The target is a DUF721 domain-containing protein from an Actinomycetes bacterium, and the binder is a nanobody. Both chains are numbered sequentially.

Target sequence: MGRDGLPPADARPSSRTSARTDRAEPVGSVLGELVRTRPWSEGMALGRLGRAWIEVVGERLAAECQPVRIQGSLLIVRASSAAWAAQVRFLAAEVARNANRLLRKEAIETVKVVVEVPR

Starting nanobody: QVQLVESGGGLVQAGGSLRLSCAASGSISSNNEMGWYRQAPGKERELVAAIASRGSADYADSVKGRFTISRDNAKNTVYLQMNSLKPEDTAVYYCNFQQLSLGRRFSDDYDYWGKGTPVTVSS

Modelled complex:
């Protein structure tokens, strides 16, 4: 049996919110949150990101790029030009972080940006 | 910091309706998502409905056509209209708020949950 009269935070999984996020936090918060919230499935995940894309990347980027595929832990984003692709790449870590927050799962490790090719 | 105040739960007979509300206050960014999750005893907490700050909504398949999520951004309040309630909808319903900011520093705290409001649907 544990030692304290209060349940430890890590022993209360179902109602605990992810008040902290991140993987850059101290080792004790690797998952940031141990909430037992069912994660989005891969098929639902892409749809979810698409519907809230403006919230994930902001209004300007959302006008010029869109998420097109999740392949393992790789999010593939298609940008309308090389200039916009560079902007997405510059913000890739923040894009992945926001996507994972929305999906409630560390689903995205890498963002790859492809550019629409004129035909 | 974001605080969430839930209301509207209770006991209702099958076929009935309830309206849940949740008001968010504190440091609220313009890019966020609010929603409702539920948890029945012995089950994982599951999404019921979520609505992004720009108004796009997502629903669990089990509630589509019966539940409607809406929000009032001026009041930072989300509502869940629950119609045609079934005993299977019995659960504790939790308000959720997520900050989704890009390019600005915010607190590491971005995911906030209400205390939960019980909903019981009797046969």
């Amino acid at each position: 049996m544990g030692r304290d009269g209060l349940p430890p935070a890590d022993a209360r999984p179902s109602s605990r919110t992810s008040a902290r996020t991140d993987r850059a936090e101290p080792v004790g918060s690797v998952l940031g949150e141990l909430v037992r919230t069912r994660p989005w499935s891969e098929g639902m995940a892409l749809g979810r990101l698409g519907r809230a894309w403006i919230e994930v990347v902001g209004e300007r980027l959302a006008a010029e790029c869109q998420p097109v595929r999740i392949q393992g832990s790789l999010l593939i984003v298609r940008a309308s030009s090389a200039a916009w692709a560079a902007q997405v790449r510059f913000l890739a870590a923040e894009v992945a972080r926001n996507a994972n927050r929305l999906l409630r799962k560390e689903a995205i490790e890498t963002v790859k940006v492809v550019v629409e090719v004129p035909r | 910091q974001v605080q969430l105040v839930e209301s509207g739960g209770g006991l209702v007979q099958a076929g009935g309706s309830l309206r849940l509300s949740c008001a968010a206050s504190g440091s609220i960014s313009s890019n966020n998502e609010m929603g409702w999750y539920r948890q029945a005893p012995g089950k994982e907490r599951e999404l019921v409905a979520a609505i992004a700050s720009r108004g796009s909504a997502d629903y669990a398949d089990s509630v589509k056509g019966r539940f409607t999520i809406s929000r009032d951004n001026a009041k930072n309040t989300v509502y869940l209209q629950m119609n045609s309630l079934k005993p299977e909808d019995t659960a504790v319903y939790y308000c959720n708020f997520q900050q989704l900011s890009l390019g600005r520093r915010f607190s590491d705290d971005y995911d906030y949950w209400g205390k939960g409001t019980p909903v019981t649907v009797s046969s």

Structures and binding verdicts alike are computed, the verdicts being read from modelled interfaces; nothing here is measured.

The first step tries p.Asp109Asn, in CDR3 of the nanobody. The edited design comes out ahead of the starting sequence in the prediction, so Asn109 is carried forward. The contacts do not explain why. Neither the old aspartate nor the new asparagine holds a steady contact with the target, although the modelled binding pose moves. The edit removes a negative charge while keeping a polar side chain of similar size, but nothing at the interface shows how that helps.

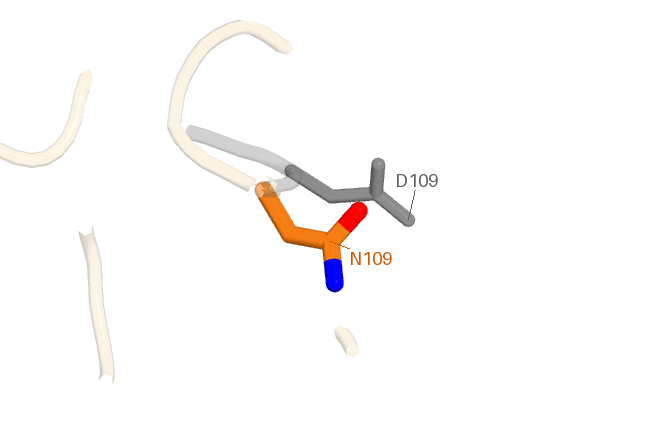
Close-up of p.Asp109Asn, with the old side chain gray, the new one orange and the target blue; the old binder is laid onto the new pose, and no target residue is close enough to be drawn. These views use one predicted model apiece and draw its polar contacts as dashes; the text counts only contacts that most of the models share.

Next door in CDR3, the second step makes p.Asp108Thr. This one is less likely to bind than the parent sequence, by the model, and is dropped. Residue 108 has no steady target contact before or after the edit, so any effect is indirect. As the pose moves, the nanobody's Asp58 no longer rests against target Arg48, and the backbone of Leu100 loses its hydrogen bond to target Asn98. Those losses may account for part of the decline, but why a change at 108 should cause them is unclear.

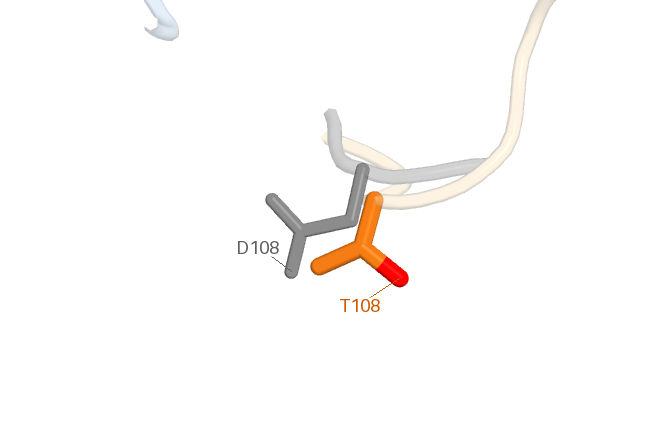
Close-up of p.Asp108Thr, with the old binder laid onto the new pose; no target residue is close enough to be drawn.

The third step turns to CDR2 with p.Asp58Gly. The modelled interaction gets much weaker, and the parent sequence stands. In the parent, Asp58 forms salt bridges with target Arg48 and Arg51 and lies against both. Glycine has no side chain to offer either arginine, and the model no longer settles on a trustworthy placement for the nanobody. The likely reason is the loss of a negative charge that answers two positive ones.

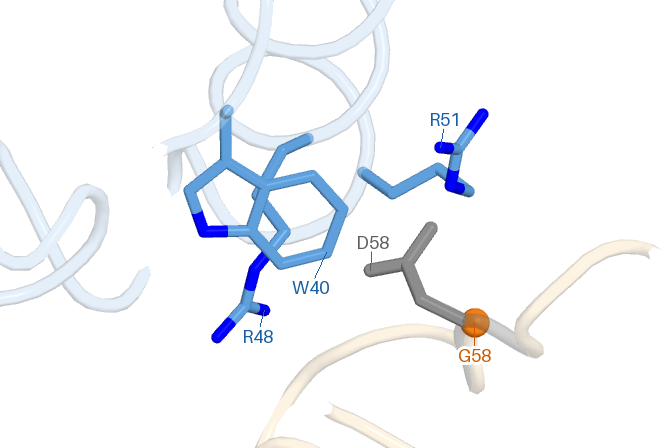
Close-up of p.Asp58Gly, with the variant laid onto the earlier design's pose and target residues Trp40, Arg48 and Arg51 drawn.

In step four, p.Ala52Trp puts a large aromatic ring into CDR2. The prediction is essentially level with the parent sequence, and the edit is not kept. The small alanine touches target Glu55; the tryptophan reaches target Ala52 and Leu102 as well. Arg54 also gains a salt bridge with target Glu55 and a side-chain hydrogen bond to the backbone of target Arg51. Against that, Asn31 leaves Glu55, and Ser53 gives up both of its hydrogen bonds to the same residue. The extra nonpolar contact is probably offset by the polar contacts lost.

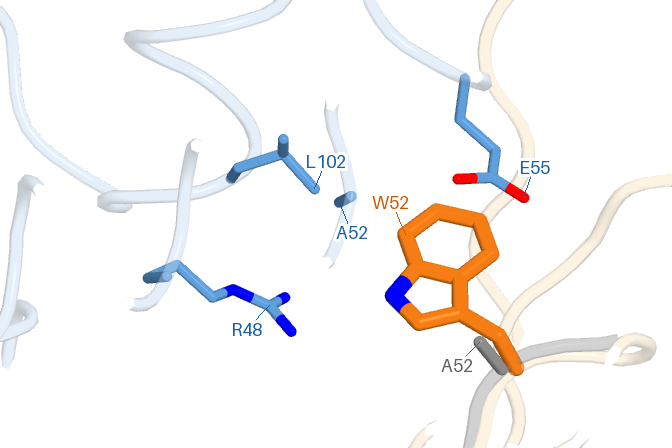
Close-up of p.Ala52Trp, with the old binder laid onto the new pose and target residues Arg48, Ala52, Glu55 and Leu102 drawn.

Step five is p.Asp111Pro, near the end of CDR3. It falls far behind the parent sequence in the prediction and is discarded. Asp111 makes a salt bridge with target Arg104. Proline carries no charge and cannot replace it, and the model finds no placement it can trust. Proline also restricts the backbone, so the missing charge may not be the whole story.

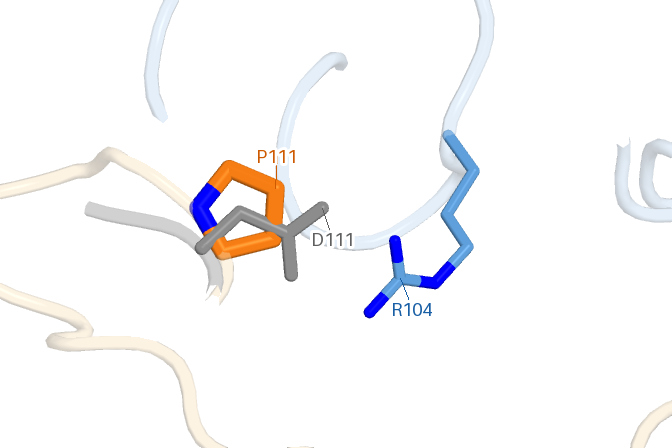
Close-up of p.Asp111Pro, with the variant laid onto the earlier design's pose and target residue Arg104 drawn.

Back in CDR2, the sixth step is p.Ser56Gly. The variant is less likely to bind, by the model, and the parent sequence is retained. The serine side chain hydrogen-bonds to the backbone of target Arg51 and rests against that residue, whereas glycine keeps only a glancing contact. Elsewhere, the nanobody's Ala52 meets target Ala52, and the backbone hydrogen bond to target Asn98 passes from Leu100 to Ser101. These changes do not make up the difference, plausibly because glycine lacks the small polar group that served Arg51.

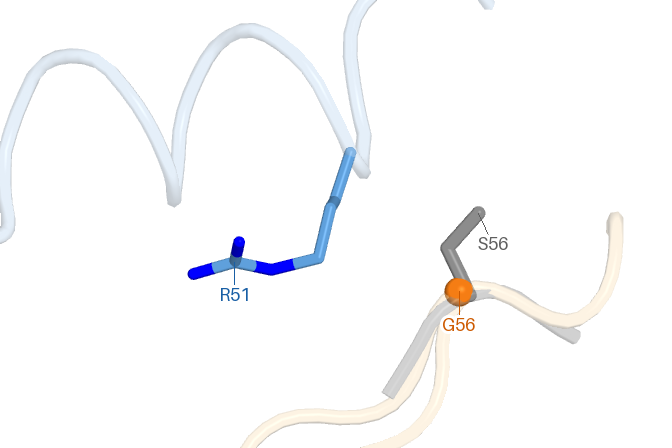
Close-up of p.Ser56Gly, with target residue Arg51 drawn.

The seventh step, p.Tyr110Gly, strips an aromatic side chain from CDR3. It comes out behind the parent sequence and goes no further. Tyr110 lies against target Arg101, and glycine leaves only a trace of that contact. An aromatic ring can sit favorably against an arginine side chain, so losing it is a reasonable explanation for the weaker prediction.

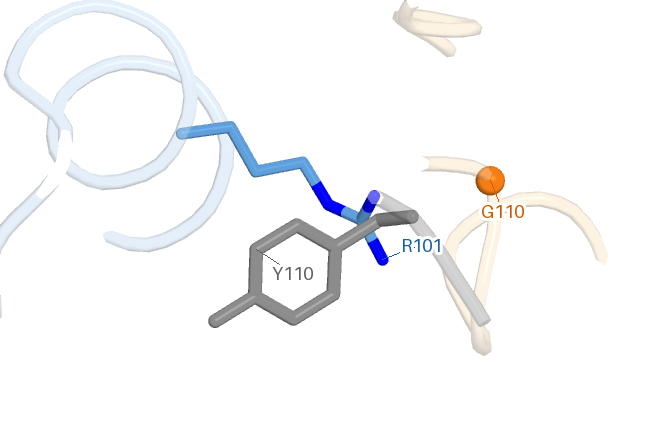
Close-up of p.Tyr110Gly, with target residue Arg101 drawn.

Step eight returns to CDR2 position 52 with p.Ala52Leu. Once again the prediction barely moves, and the parent sequence keeps its alanine. Leucine reaches target Ala52 as well as Glu55, and Leu100 now touches target Leu102. Arg54 gains a salt bridge with Glu55 and a side-chain hydrogen bond to the backbone of Arg51. Yet the backbone hydrogen bonds from Ser53 and Arg54 to Glu55 disappear, as does the one from the Ser53 side chain. As with tryptophan, added nonpolar contact seems to be paid for in polar contacts.

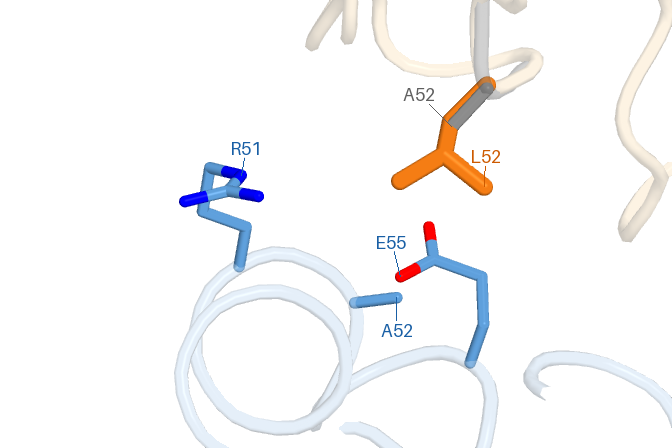
Close-up of p.Ala52Leu, with the old binder laid onto the new pose and target residues Arg51, Ala52 and Glu55 drawn.

The ninth step is p.Asn96Ser, at the start of CDR3. Despite its modest appearance, this edit makes the modelled interaction much weaker, and it is rejected. Asn96 hydrogen-bonds to target Arg104, the same arginine that Asp111 engages. Serine is polar too, but it is shorter, and may be unable to keep that bond. The model loses confidence in the whole placement.

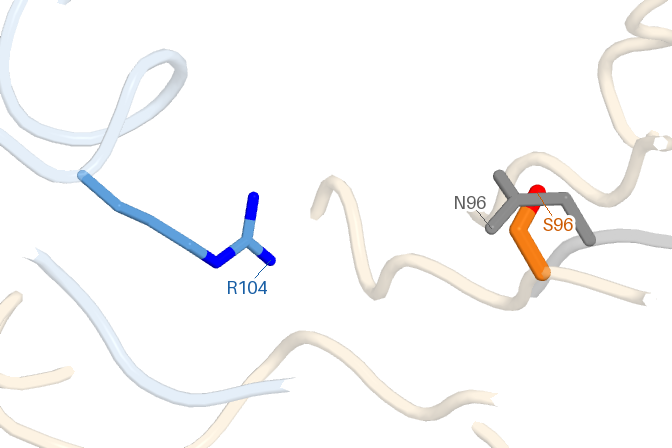
Close-up of p.Asn96Ser, with target residue Arg104 drawn.

Step ten makes p.Arg104Ser in CDR3; this is the nanobody's own Arg104, not the target's. The outcome is about even with the parent sequence, so the arginine stays. It has no steady contact with the target. In the variant, the backbone of Ser104 hydrogen-bonds to target Arg97, but this brings no predicted gain. A backbone bond depends little on which side chain is present, which fits the flat result.

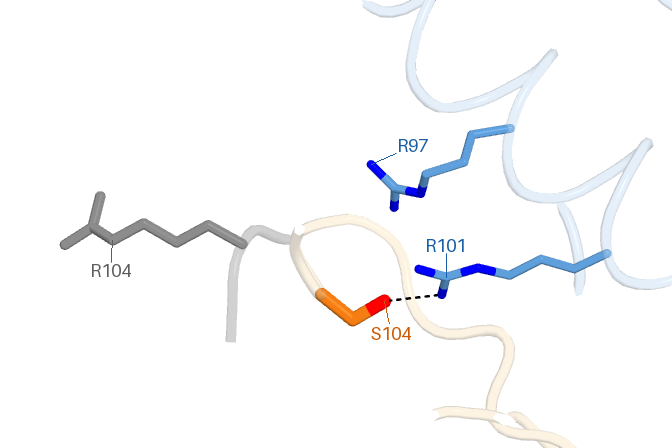
Close-up of p.Arg104Ser, with the old binder laid onto the new pose and target residues Arg97 and Arg101 drawn.

The eleventh step, p.Arg54Glu, reverses a charge in CDR2. The variant is far less likely to bind, by the model, and is set aside. Arg54 forms a salt bridge with target Glu59, lies against Ile54 and Glu55, and hydrogen-bonds to Glu55 through its backbone. A glutamate here would face two target glutamates, so repulsion probably replaces attraction. No dependable placement remains.

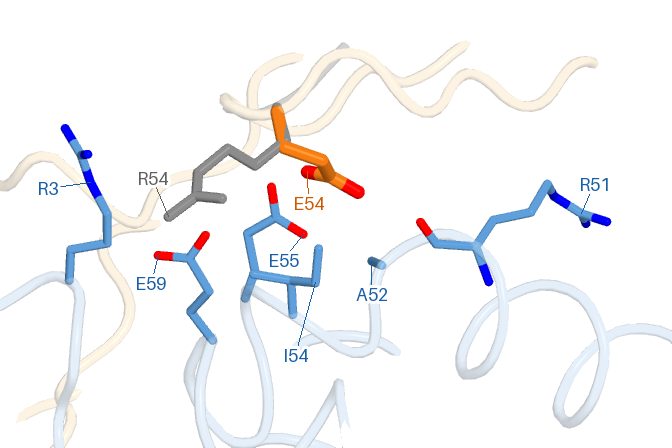
Close-up of p.Arg54Glu, with the variant laid onto the earlier design's pose and target residues Arg3, Arg51, Ala52, Ile54, Glu55 and Glu59 drawn.

The twelfth step is p.Phe106Asn, in CDR3. This time the edited design is more likely to bind, by the model, and Asn106 joins Asn109 in the parent sequence. Phe106 has only a marginal contact with target Arg101, while Asn106 settles against target Arg97. A polar side chain may simply suit this arginine-rich patch better than a hydrophobic ring that finds little to hold.

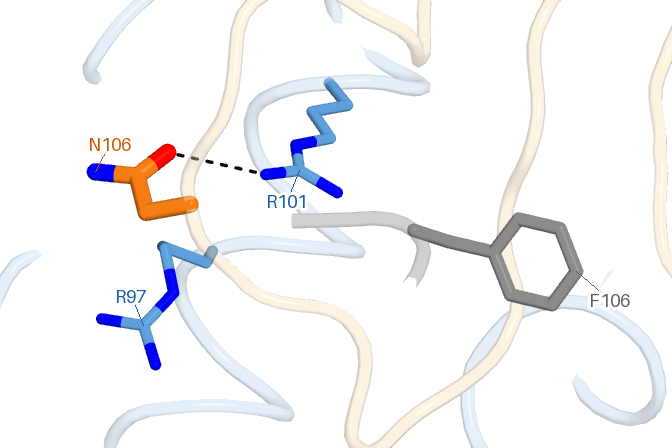
Close-up of p.Phe106Asn, with the old binder laid onto the new pose and target residues Arg97 and Arg101 drawn.

Step thirteen, p.Glu33Tyr, replaces an acid in CDR1 with an aromatic residue. The modelled interaction gets much stronger, and Tyr33 is carried forward. The edit gives up a salt bridge between Glu33 and target Arg48; in return, Tyr33 rests against target Ala52 and Leu102. The pose moves, and framework contacts appear: Tyr37 with target Val35, Glu46 with target Arg36, and a backbone-to-backbone hydrogen bond between Arg45 and Arg36. The likely reason is that tyrosine suits the nonpolar surface of Ala52 and Leu102 better than a charged group does, though the framework contacts may contribute as well.

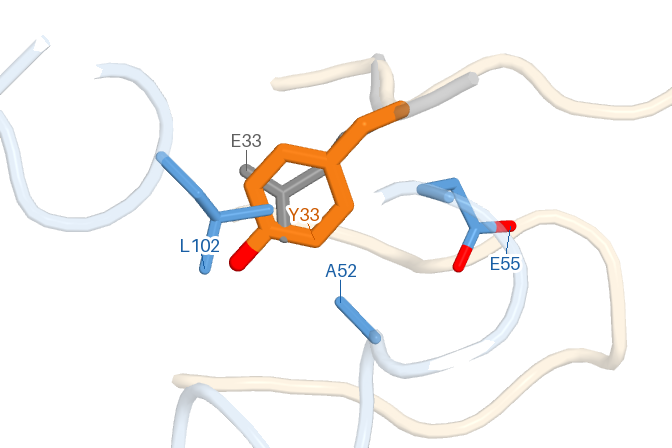
Close-up of p.Glu33Tyr, with the old binder laid onto the new pose and target residues Ala52, Glu55 and Leu102 drawn.

Step fourteen revisits CDR3 position 110 with p.Tyr110Asp. The prediction drops far below the parent sequence, and Tyr110 remains. Aspartate keeps only a slight contact with target Arg101, despite the opposite charges. Arg45 and Glu46 also lose their contacts with target Arg36, including a salt bridge from Glu46. Together with the glycine result, this suggests that the tyrosine's size and aromatic ring matter here, and that a negative charge is no substitute.

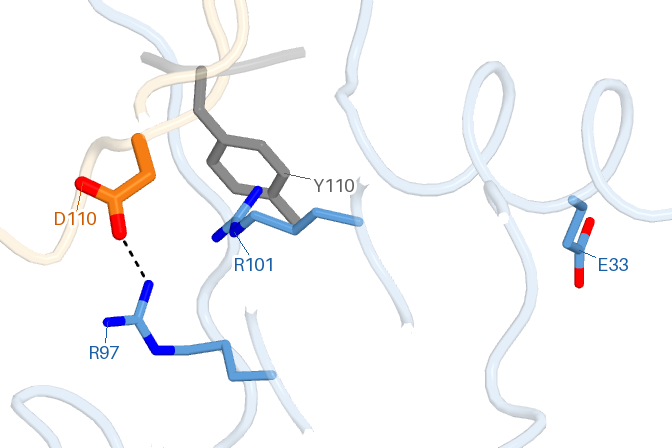
Close-up of p.Tyr110Asp, with target residues Glu33, Arg97 and Arg101 drawn.

Step fifteen repeats p.Asp108Thr, now alongside Tyr33, Asn106 and Asn109. It again comes out behind, this time by a wide margin, and Asp108 is kept. Residue 108 still has no steady contact of its own. What disappears is in the framework: Tyr37 leaves target Val35, and Glu44 and Glu46 leave target Arg36. The losses fit a weaker prediction, but how residue 108 influences them remains unexplained.

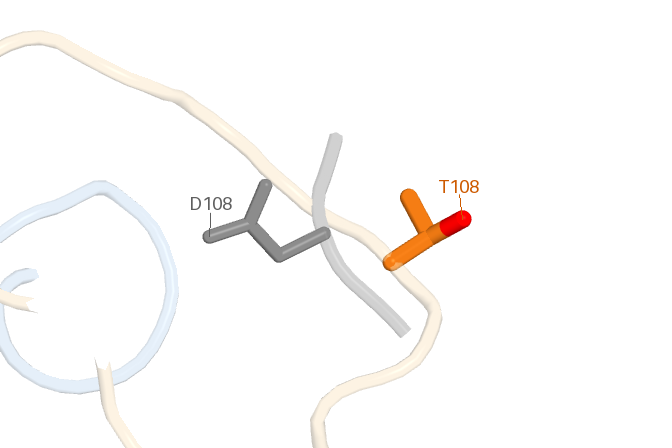
Close-up of p.Asp108Thr in the later parent sequence, with the old binder laid onto the new pose; no target residue is close enough to be drawn.

The best design overall is therefore the starting nanobody with p.Glu33Tyr/p.Phe106Asn/p.Asp109Asn, which the model rates far more likely to bind than the start.

Best design: QVQLVESGGGLVQAGGSLRLSCAASGSISSNNYMGWYRQAPGKERELVAAIASRGSADYADSVKGRFTISRDNAKNTVYLQMNSLKPEDTAVYYCNFQQLSLGRRNSDNYDYWGKGTPVTVSS

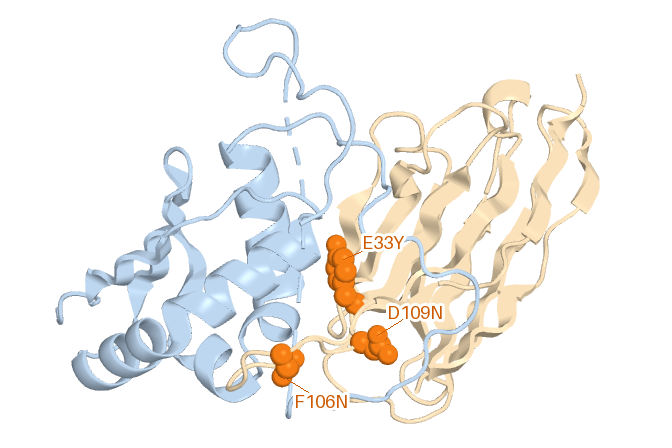
The whole final complex, with the target pale blue, the binder pale orange and the side chains that differ from the start shown as orange spheres.

For this target, the predictions favor a binder that matches a surface rich in arginine but broken by acidic and nonpolar patches. Acids belong at 58 and 111, where they pair with target arginines; losing either one is severely penalized. Position 54 calls for a positive charge facing Glu55 and Glu59, and an acid there should be avoided. Asn96 is best left alone, since even serine fails, and Ser56 is worth keeping for its contact with Arg51. Position 110 wants tyrosine against Arg101, neither glycine nor aspartate being an adequate replacement. At 33, tyrosine against Ala52 and Leu102 is predicted to do much better than glutamate, even at the cost of a salt bridge. At 106, asparagine is favored over phenylalanine.

Other positions call for more caution. Asp108 should stay and asparagine is preferred at 109, but the contacts explain neither preference. Position 52 gains nothing from a larger nonpolar side chain, and replacing the nanobody's Arg104 with serine makes no clear difference. The broader lesson is to match each side chain to its immediate neighbors: an arginine-rich target does not reward an acid at every position.